# Side-chain changes in a minibinder modelled against a CENP-V/GFA domain protein

The starting design was an 80-residue minibinder that lay with its first two helices and their adjoining loops against a CENP-V/GFA domain-containing protein from Phyllobacteriaceae. All structures and binding outcomes described here were predictions, and none was tested by experiment.

Target sequence: MTRIETGSCFCGCIRAEMHGDPFWICSDHDDDCRKAIGSPLTVWVGYRPAQFRLLTGTPKTFSRTPGVLRTFCADCGTSIAYLDQGLREELYVTIGFFDHPERFAPQAHAYWDMKLPWVEFHDDLPRVEKYSRRRDPAVGNPADR

Starting binder sequence: QEQLSYLEQLFVLLSREHLRKEEERLGKAGGLDVQTMSEEQQDRLFRQFAEQNARNFETLSEERKRELFELAVRIYREEQ

Predicted structure:
Amino acid sequence: MTRIETGSCFCGCIRAEMHGDPFWICSDHDDDCRKAIGSPLTVWVGYRPAQFRLLTGTPKTFSRTPGVLRTFCADCGTSIAYLDQGLREELYVTIGFFDHPERFAPQAHAYWDMKLPWVEFHDDLPRVEKYSRRRDPAVGNPADR
Amino acid sequence: QEQLSYLEQLFVLLSREHLRKEEERLGKAGGLDVQTMSEEQQDRLFRQFAEQNARNFETLSEERKRELFELAVRIYREEQ
């Protein structure tokens, strides 16, 4: 059976399903994502864009960087997804959008060199300084585009 | 049946919203009825929408955008 996970924004007007397994889950310390989300770090759950199925509502869109689209609920502000439209076509859903976020443990830290100094972790996950050169689809790299 | 990508789903949804808004704005007095509109009227609506949203959908080809807009028109018509 194909795995189906559900998500919704804070006000409930946007609901969606993610079909199949994510290809990667990471804690992202990138400063652009920090500013866009409003949090010291963001946990992203990576899917191919066709795995994400909107059920209700229409996310608002924003793009600053060519080929990158951020989506969120205009009514309550919940950030939903970061879409990299480049050759990799990667969709990263915010952990907070999921109805059962406890099912999505991060597998690595991305942009470790940008981590705020007062954020501490005691896990033994890989700490990747950046993913500017990487071809790992789970960590995406806007600079390599 | 092939699943649309997230970006394509957004294009279709926003296109349908555009059709609704323009039909409501122009109405019978403005001569727009999405059920019976000409190809010329549809092309005008498509270009208006595509220009207004160019940045968000810059990676979709012109051909793909037209296909998705046509799908949006079909869905809109079926929902009436």
């Amino acid at each position: 059976m194909t795995r189906i996970e559900t998500g919704s924004c804070f006000c409930g007007c946007i609901r969606a399903e993610m079909h199949g397994d994510p290809f990667w889950i990471c804690s992202d310390h990138d400063d652009d994502c920090r500013k866009a989300i409003g949090s010291p770090l963001t946990v992203w759950v990576g899917y191919r864009p066709a795995q994400f199925r909107l059920l209700t509502g229409t996310p608002k869109t924003f793009s600053r960087t060519p080929g990158v689209l951020r989506t969120f609920c205009a009514d309550c502000g919940t950030s939903i997804a970061y879409l990299d439209q480049g050759l990799r076509e990667e969709l990263y859903v915010t952990i907070g959008f999921f109805d059962h976020p406890e099912r999505f443990a991060p597998q690595a830290h991305a942009y470790w060199d940008m981590k705020l100094p007062w954020v501490e972790f005691h896990d033994d996950l890989p700490r990747v300084e950046k993913y500017s050169r990487r071809r790992d689809p789970a960590v995406g790299n806007p600079a390599d585009r | 049946q092939e699943q649309l990508s997230y970006l394509e789903q957004l294009f279709v949804l926003l296109s349908r919203e555009h059709l609704r808004k323009e039909e409501e704005r122009l109405g019978k007095a403005g001569g727009l009825d999405v059920q019976t509109m000409s190809e010329e009227q549809q092309d005008r609506l498509f270009r208006q929408f595509a220009e207004q949203n160019a940045r968000n959908f810059e990676t979709l080809s012109e051909e793909r955008k037209r296909e998705l807009f046509e799908l949006a028109v079909r869905i809109y018509r079926e929902e009436q």

On helix 1, binder Y6 sat among target F52, L54, T71 and L91, hydrogen bonding to T71 and, backbone to backbone, to P49. Binder L7 lay against target L83 and Q85, while binder Q9 bonded to the backbone of target F52 and L54. Further along, binder L10 met target P59, and binder L13 and L14 met target T58. Ahead of the helix, binder Q3 contacted target A50 and R53, and binder S5 rested on target P49.

On helix 2, binder R55 bonded to the backbone of target S63 and R64, and binder N56 contacted target T61 and L69. In the following loop, binder E58 reached target P66 and G67, and binder T59 bonded to target Q85. Each variant changed only the binder and was compared with the baseline, the best design up to that point.

## 1. L10->H

With L10->H, computed binding went down sharply. The leucine had rested against target P59, whereas the histidine variant could not be placed reliably. A polar ring was probably a poor substitute for an aliphatic side chain against proline.

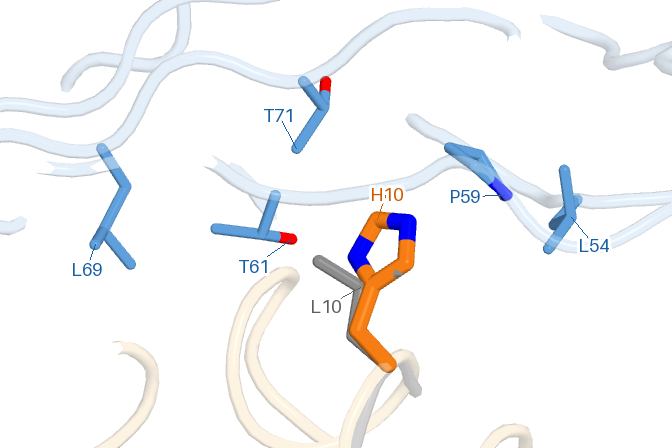
Binder L10->H near target L54, P59 and T61, with the old side chain in gray, the new one in orange and target residues in blue. Here and below, any dashes link polar atoms that lie close in one sampled model; the text goes by what most predictions agree on, which may be fewer bonds.

## 2. L7->V + L10->Y + R55->F

Combining L7->V + L10->Y + R55->F sent computed binding far down. No dependable pose remained. The changes shortened the side chain facing target L83 and Q85, enlarged the one facing target P59, and removed the arginine that had bonded to the backbone of target S63 and R64. Any of these could have contributed.

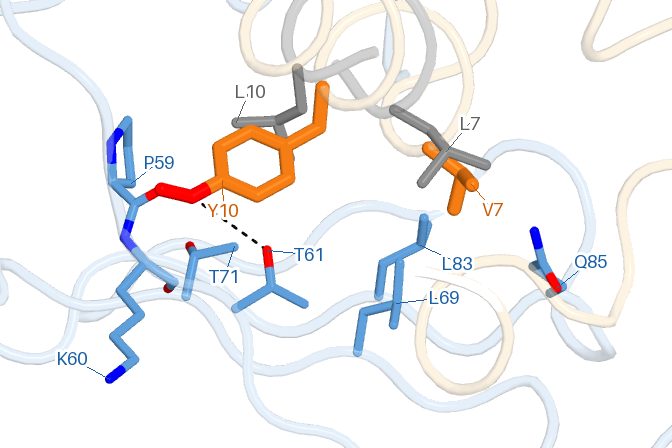
Binder L10->Y and L7->V with target P59, T61, L83 and Q85.

## 3. Y6->K

Computed binding fell steeply after Y6->K. The tyrosine had occupied a largely nonpolar site formed by target F52, L54, T71 and L91, and the lysine variant had no convincing placement. Burying a charge there while giving up the ring was probably costly.

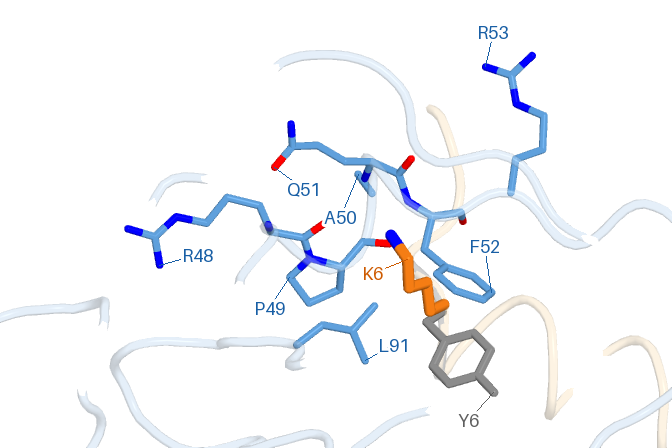
Binder Y6->K, overlaid on the baseline pose, near target P49, F52 and L91.

## 4. Y6->L

Y6->L also brought computed binding down by a large margin. The geometry of the complex became uncertain. Leucine kept the position nonpolar but lacked both the aromatic ring and a hydroxyl for target T71, suggesting that hydrophobicity alone was insufficient.

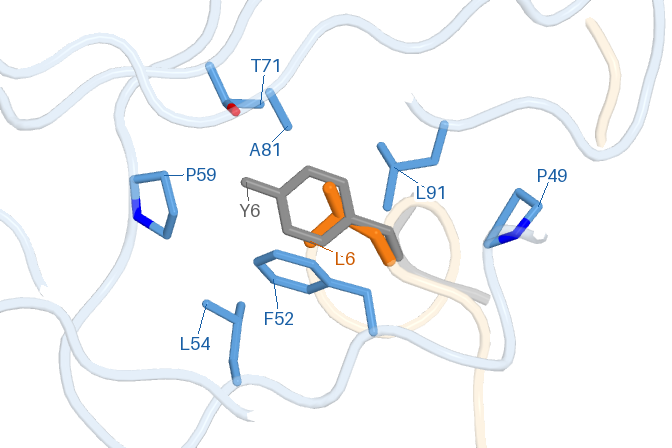
Binder Y6->L among target F52, L54, T71 and L91.

## 5. S5->A + Y6->F + Q9->M

For S5->A + Y6->F + Q9->M, computed binding went far below the baseline. No reliable complex emerged. Phenylalanine preserved the ring but could not hydrogen bond to target T71, methionine lacked the amide that had engaged target F52 and L54, and alanine removed the hydroxyl beside target P49. The value of the tyrosine hydroxyl therefore could not be judged separately.

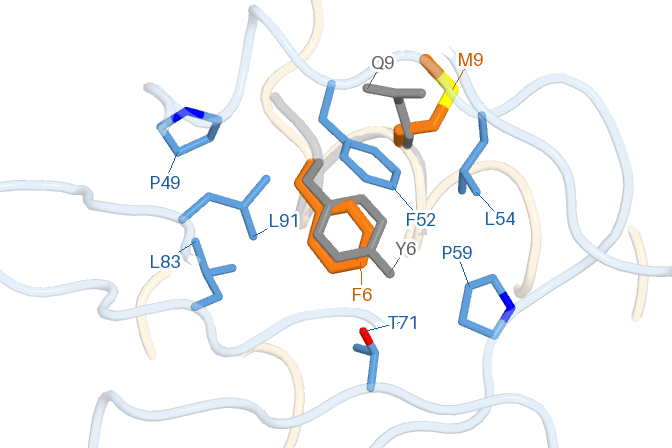
Binder Y6->F and Q9->M, superimposed on the baseline pose, with target F52, L54 and T71.

## 6. S5->V + Y6->L + N56->M

A large drop in computed binding followed S5->V + Y6->L + N56->M. The binder had no well-defined position. Y6->L had produced such a drop alone, so any further cost of altering the serine beside target P49, or the asparagine bonded to target T61, was hidden.

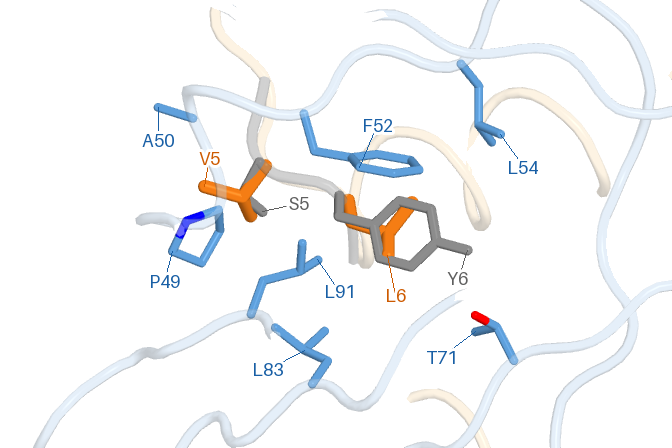
Binder Y6->L and S5->V beside target P49, A50, F52 and T71.

## 7. Y6->E

Y6->E drove computed binding sharply down. The tyrosine's packing gave way to an uncertain pose. Together with the lysine result, this suggested that the site around target F52 and L91 accommodated neither sign of charge.

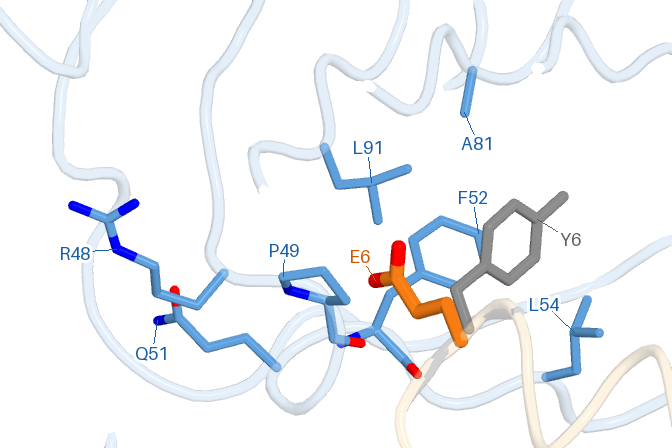
Binder Y6->E, placed on the baseline pose, near target F52, L54, A81 and L91.

## 8. L7->V + L13->A + T59->Y

Computed binding held about level with L7->V + L13->A + T59->Y. Binder V7 retained target Q85 but lost L83, and binder A13 only grazed target L54 and T58. Binder Y59 packed against target G67 and Q85 without the threonine's hydrogen bond.

Elsewhere, binder Y6 exchanged target L54 for A81, binder Q9 gained packing against target F52, and binder S5 lost it against target P49. Gains and losses may have cancelled, or each may have mattered little. The changes were not kept.

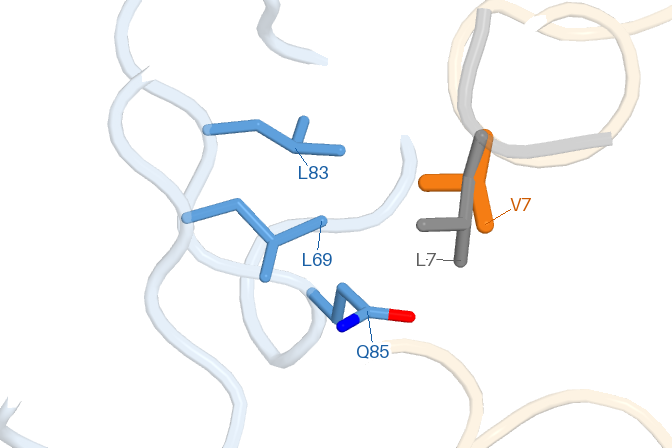
Binder L7->V with target L69, L83 and Q85.

## 9. Y6->I + R55->H + N56->S

With Y6->I + R55->H + N56->S, computed binding dropped heavily. No trustworthy pose was obtained. The variant lacked the aromatic ring beside target F52 and shortened the side chains that had bonded to target T61, S63 and R64. The result matched the other replacements of binder Y6, although it isolated no single change.

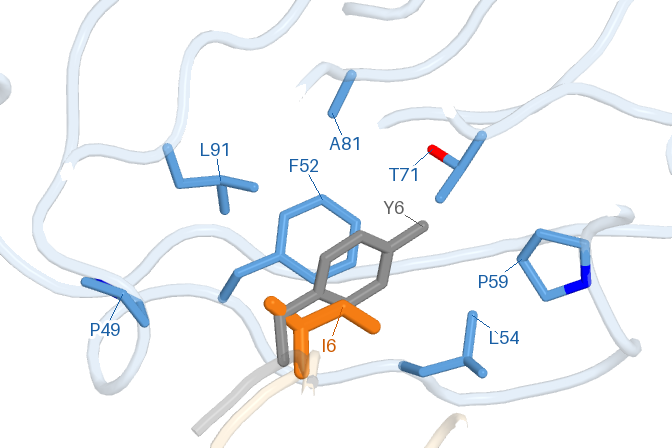
Binder Y6->I among target F52, L54, T71 and A81.

## 10. L7->G

L7->G took computed binding a long way down. The side chain that had covered target L83 and Q85 was gone, and the binder could not be positioned with confidence. Valine had been tolerated in variant 8, so the cause may have been the complete loss of side-chain packing, or glycine's tendency to loosen a helix.

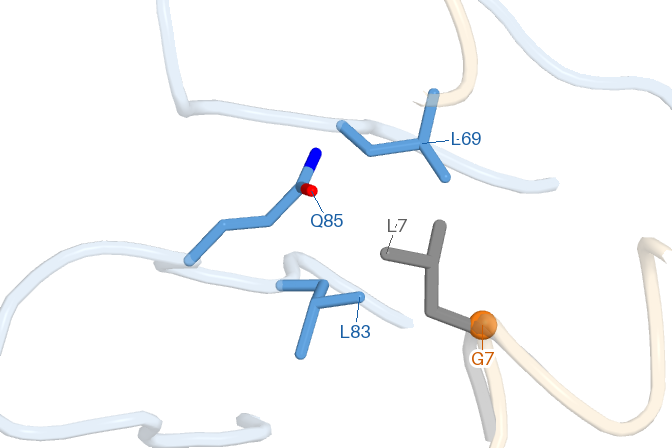
Binder L7->G, overlaid on the baseline pose, facing target L69, L83 and Q85.

## 11. L13->D

After L13->D, computed binding went down greatly. Leucine had lain against target T58, while aspartate yielded no credible pose. Since alanine had been tolerated in variant 8 with little contact, the charge or aspartate's low helix propensity seemed a likelier cause than lost bulk. The starting design remained the baseline.

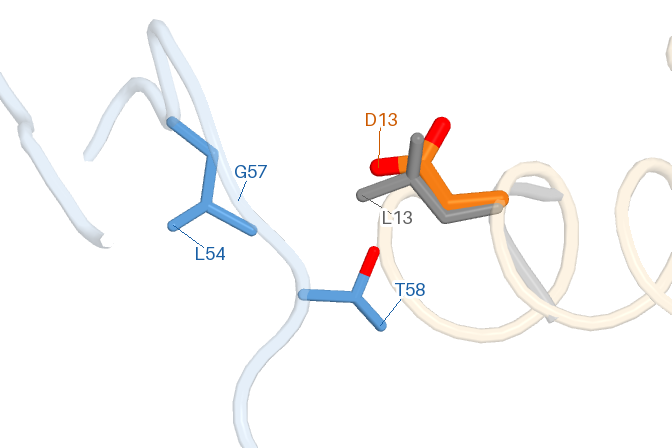
Binder L13->D, superimposed on the baseline pose, near target L54, G57 and T58.

## 12. L14->Y

Computed binding went up strongly with L14->Y. Leucine had packed only against target T58. Tyrosine kept that contact, extended to target T61 and hydrogen bonded to the backbone of target P59 and T61. A ring bearing a polar group apparently suited this stretch, where it could both pack and engage backbone groups that leucine could not satisfy. This variant became the baseline.

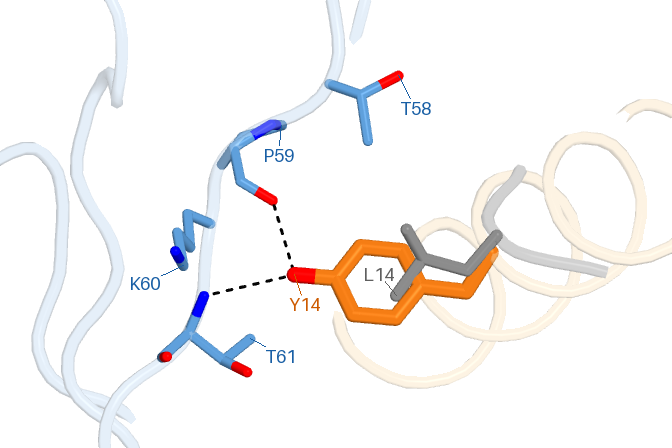
Binder L14->Y alongside target T58, P59, K60 and T61.

## 13. L13->T

L13->T lowered computed binding. Threonine still contacted target T58, but binder Y6 lost its packing against target L54. That loss had also occurred in variant 8 without a net penalty, so the contacts gave an incomplete explanation. Threonine and aspartate both favor helices less than leucine and alanine do, which may account for the pattern here. Leucine was retained.

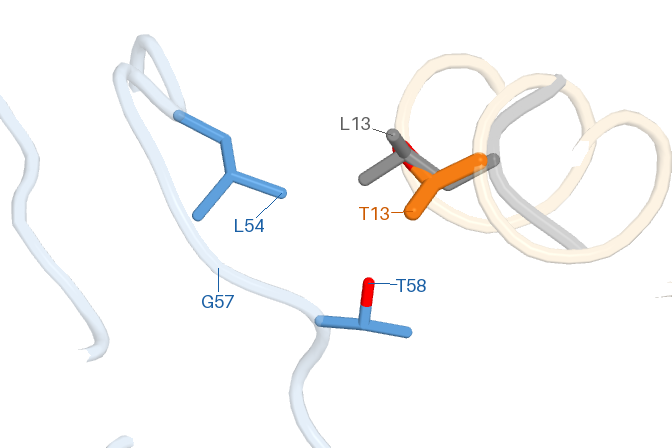
Binder L13->T beside target L54, G57 and T58.

## 14. F57->Y

With F57->Y, computed binding rose. Either ring at this loop position only brushed target Q85, and the differences appeared elsewhere. Binder Y6 gained packing against target A81, binder Y14 added a hydrogen bond to target T61, and the backbone of binder E58 bonded to target Q85, while binder N56 lost its bond to target T61. The hydroxyl may have acted indirectly by adjusting how the binder sat. The change joined L14->Y in the baseline.

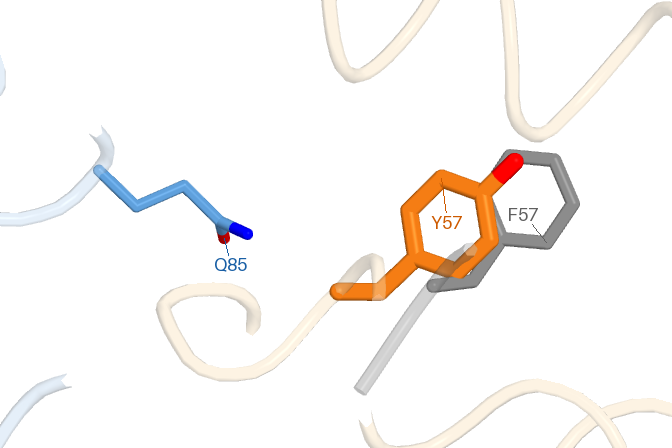
Binder F57->Y near target Q85.

## 15. Q3->P + Y14->H + E58->L

Q3->P + Y14->H + E58->L moved computed binding up. Binder P3 gave up the glutamine's contact with target R53 and scarcely reached target A50. Binder H14 still packed against target T58 and bonded to the backbone of target P59, but no longer engaged target T61.

Binder L58 replaced the glutamate's bonds to the backbone of target G67 and G140 with packing against target P66 and G67, keeping its own backbone bond to target Q85. Binder R55 gained packing against target S63 and P66 and a backbone bond with target G67. A closer fit along this target loop plausibly outweighed the losses, although no single change could be credited. All three were carried forward.

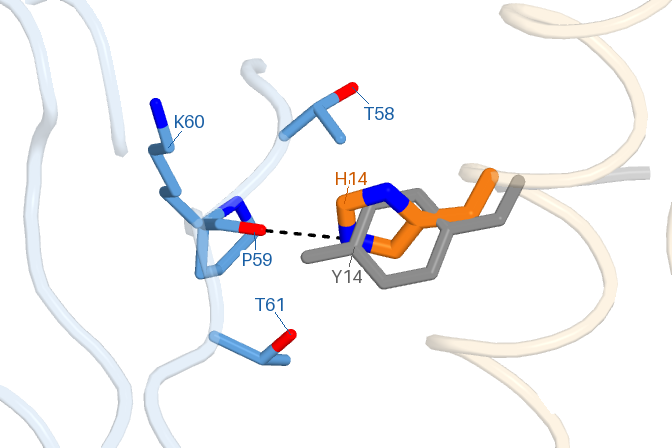
Binder Y14->H with target T58, P59, K60 and T61.

## 16. L58->H

Computed binding went down with L58->H. Histidine kept the contact with target G67 but lost target P66 and the backbone bond to target Q85. Binder R55 also lost its packing against target S63 and its bond with target G67. This suggested that leucine's nonpolar fit against the proline helped seat the neighboring residues, and it stayed in the baseline.

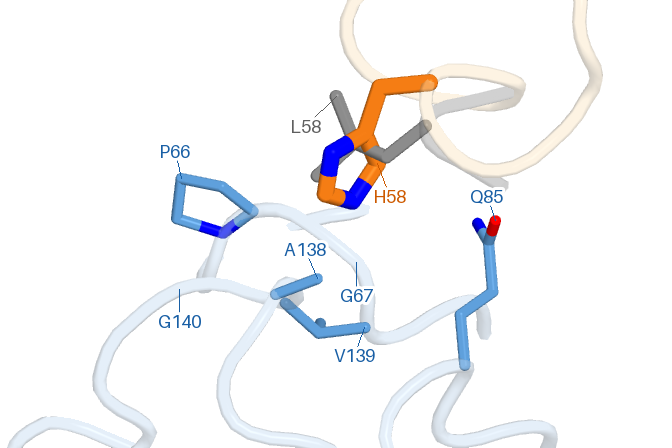
Binder L58->H near target P66, G67, Q85 and G140.

## 17. S5->A

S5->A caused a steep fall in computed binding. Serine had rested on target P49, and the alanine variant had no reliable placement. That contact alone hardly explained the result, since variant 8 had lost it without a net cost. A serine just before a helix often caps it by bonding to free backbone NH groups, so binder S5 may have steadied the start of helix 1. The serine was kept.

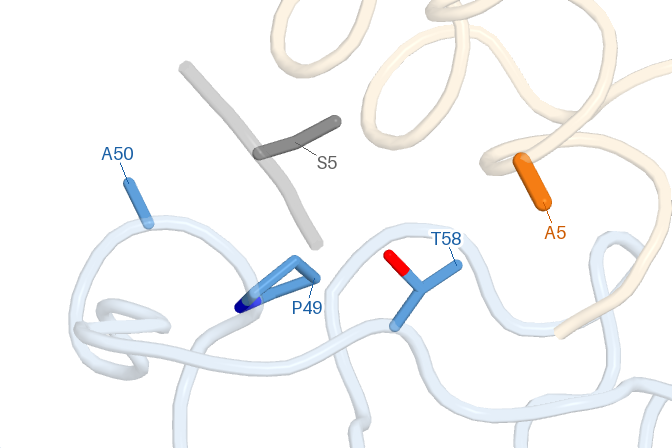
Binder S5->A, placed on the baseline pose, with target P49, A50 and T58.

## 18. Q9->F

With Q9->F, computed binding sank far below the baseline. Glutamine had bonded to the backbone of target F52 and L54, whereas phenylalanine left the pose unresolved. An amide can both donate and accept hydrogen bonds along a strand edge. Neither phenylalanine nor the methionine of variant 5 could reproduce this, which probably mattered. Glutamine remained.

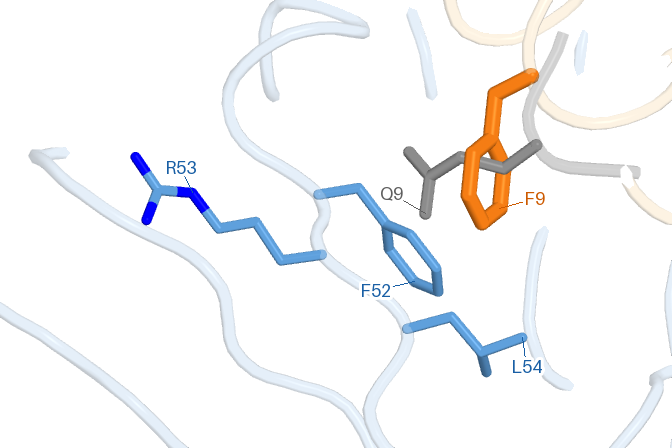
Binder Q9->F beside target F52, R53 and L54.

## 19. T59->K

T59->K brought computed binding down. Lysine preserved the packing and backbone bond with target Q85, but lost the side-chain bond to it and the contact with target R88. Tyrosine had also lacked that side-chain bond in variant 8, so placing a positive charge near target R88 may have been the more important difference. The baseline was unchanged.

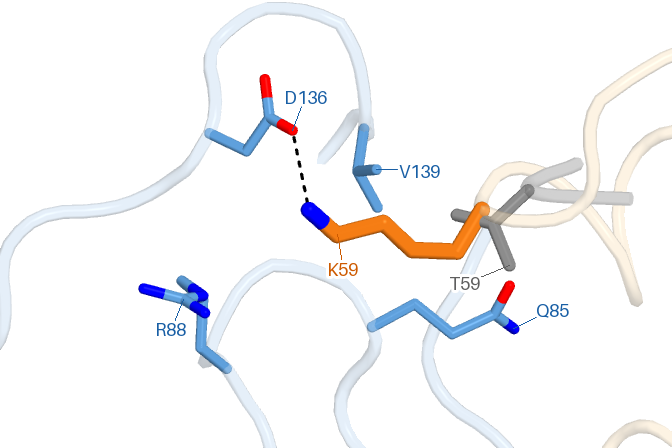
Binder T59->K with target Q85, R88, D136 and V139.

## The resulting design and the target's preferences

The best design overall was variant 15, which differed from the start by Q3->P + L14->H + F57->Y + E58->L. Its computed binding was far above that of the starting design, and its interface was predicted with confidence.

Final binder sequence: QEPLSYLEQLFVLHSREHLRKEEERLGKAGGLDVQTMSEEQQDRLFRQFAEQNARNYLTLSEERKRELFELAVRIYREEQ

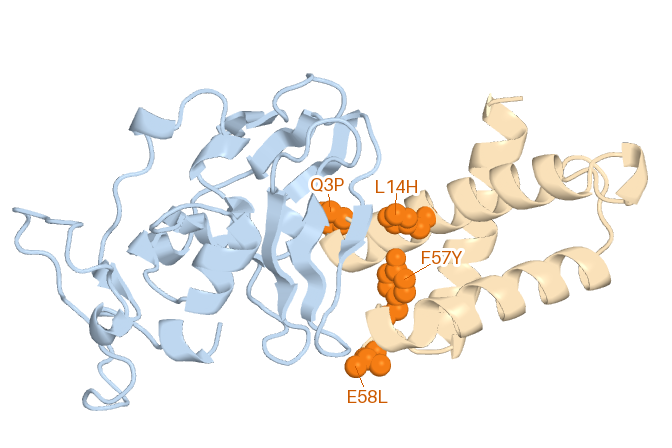
The whole final complex, with the target in pale blue, the binder in pale orange and side chains differing from the start as orange spheres.

The predictions favored an interface anchored by helix 1, with binder Y6 in the site lined by target F52, L54, T71, A81 and L91. Around it, they favored serine at binder position 5, a glutamine amide at 9 for the target's strand backbone, aliphatic side chains at 7 and 10, and a nonpolar, helix-forming residue at 13. At binder position 14 they preferred a ring able to hydrogen bond to the backbone of target P59, with tyrosine giving the clearest single gain and histidine serving in combination.

Along helix 2 and the following loop, the favored design kept binder R55 against the backbone of target S63, R64 and G67, and binder N56 against target L69, although neither was changed alone. The predictions preferred tyrosine to phenylalanine at binder position 57, leucine to histidine at 58 against target P66, and threonine to lysine at 59 beside target Q85 and R88. They most strongly disfavored replacing binder Y6, removing the polar groups of binder S5 or Q9, and placing glycine at binder position 7, histidine at 10 or aspartate at 13.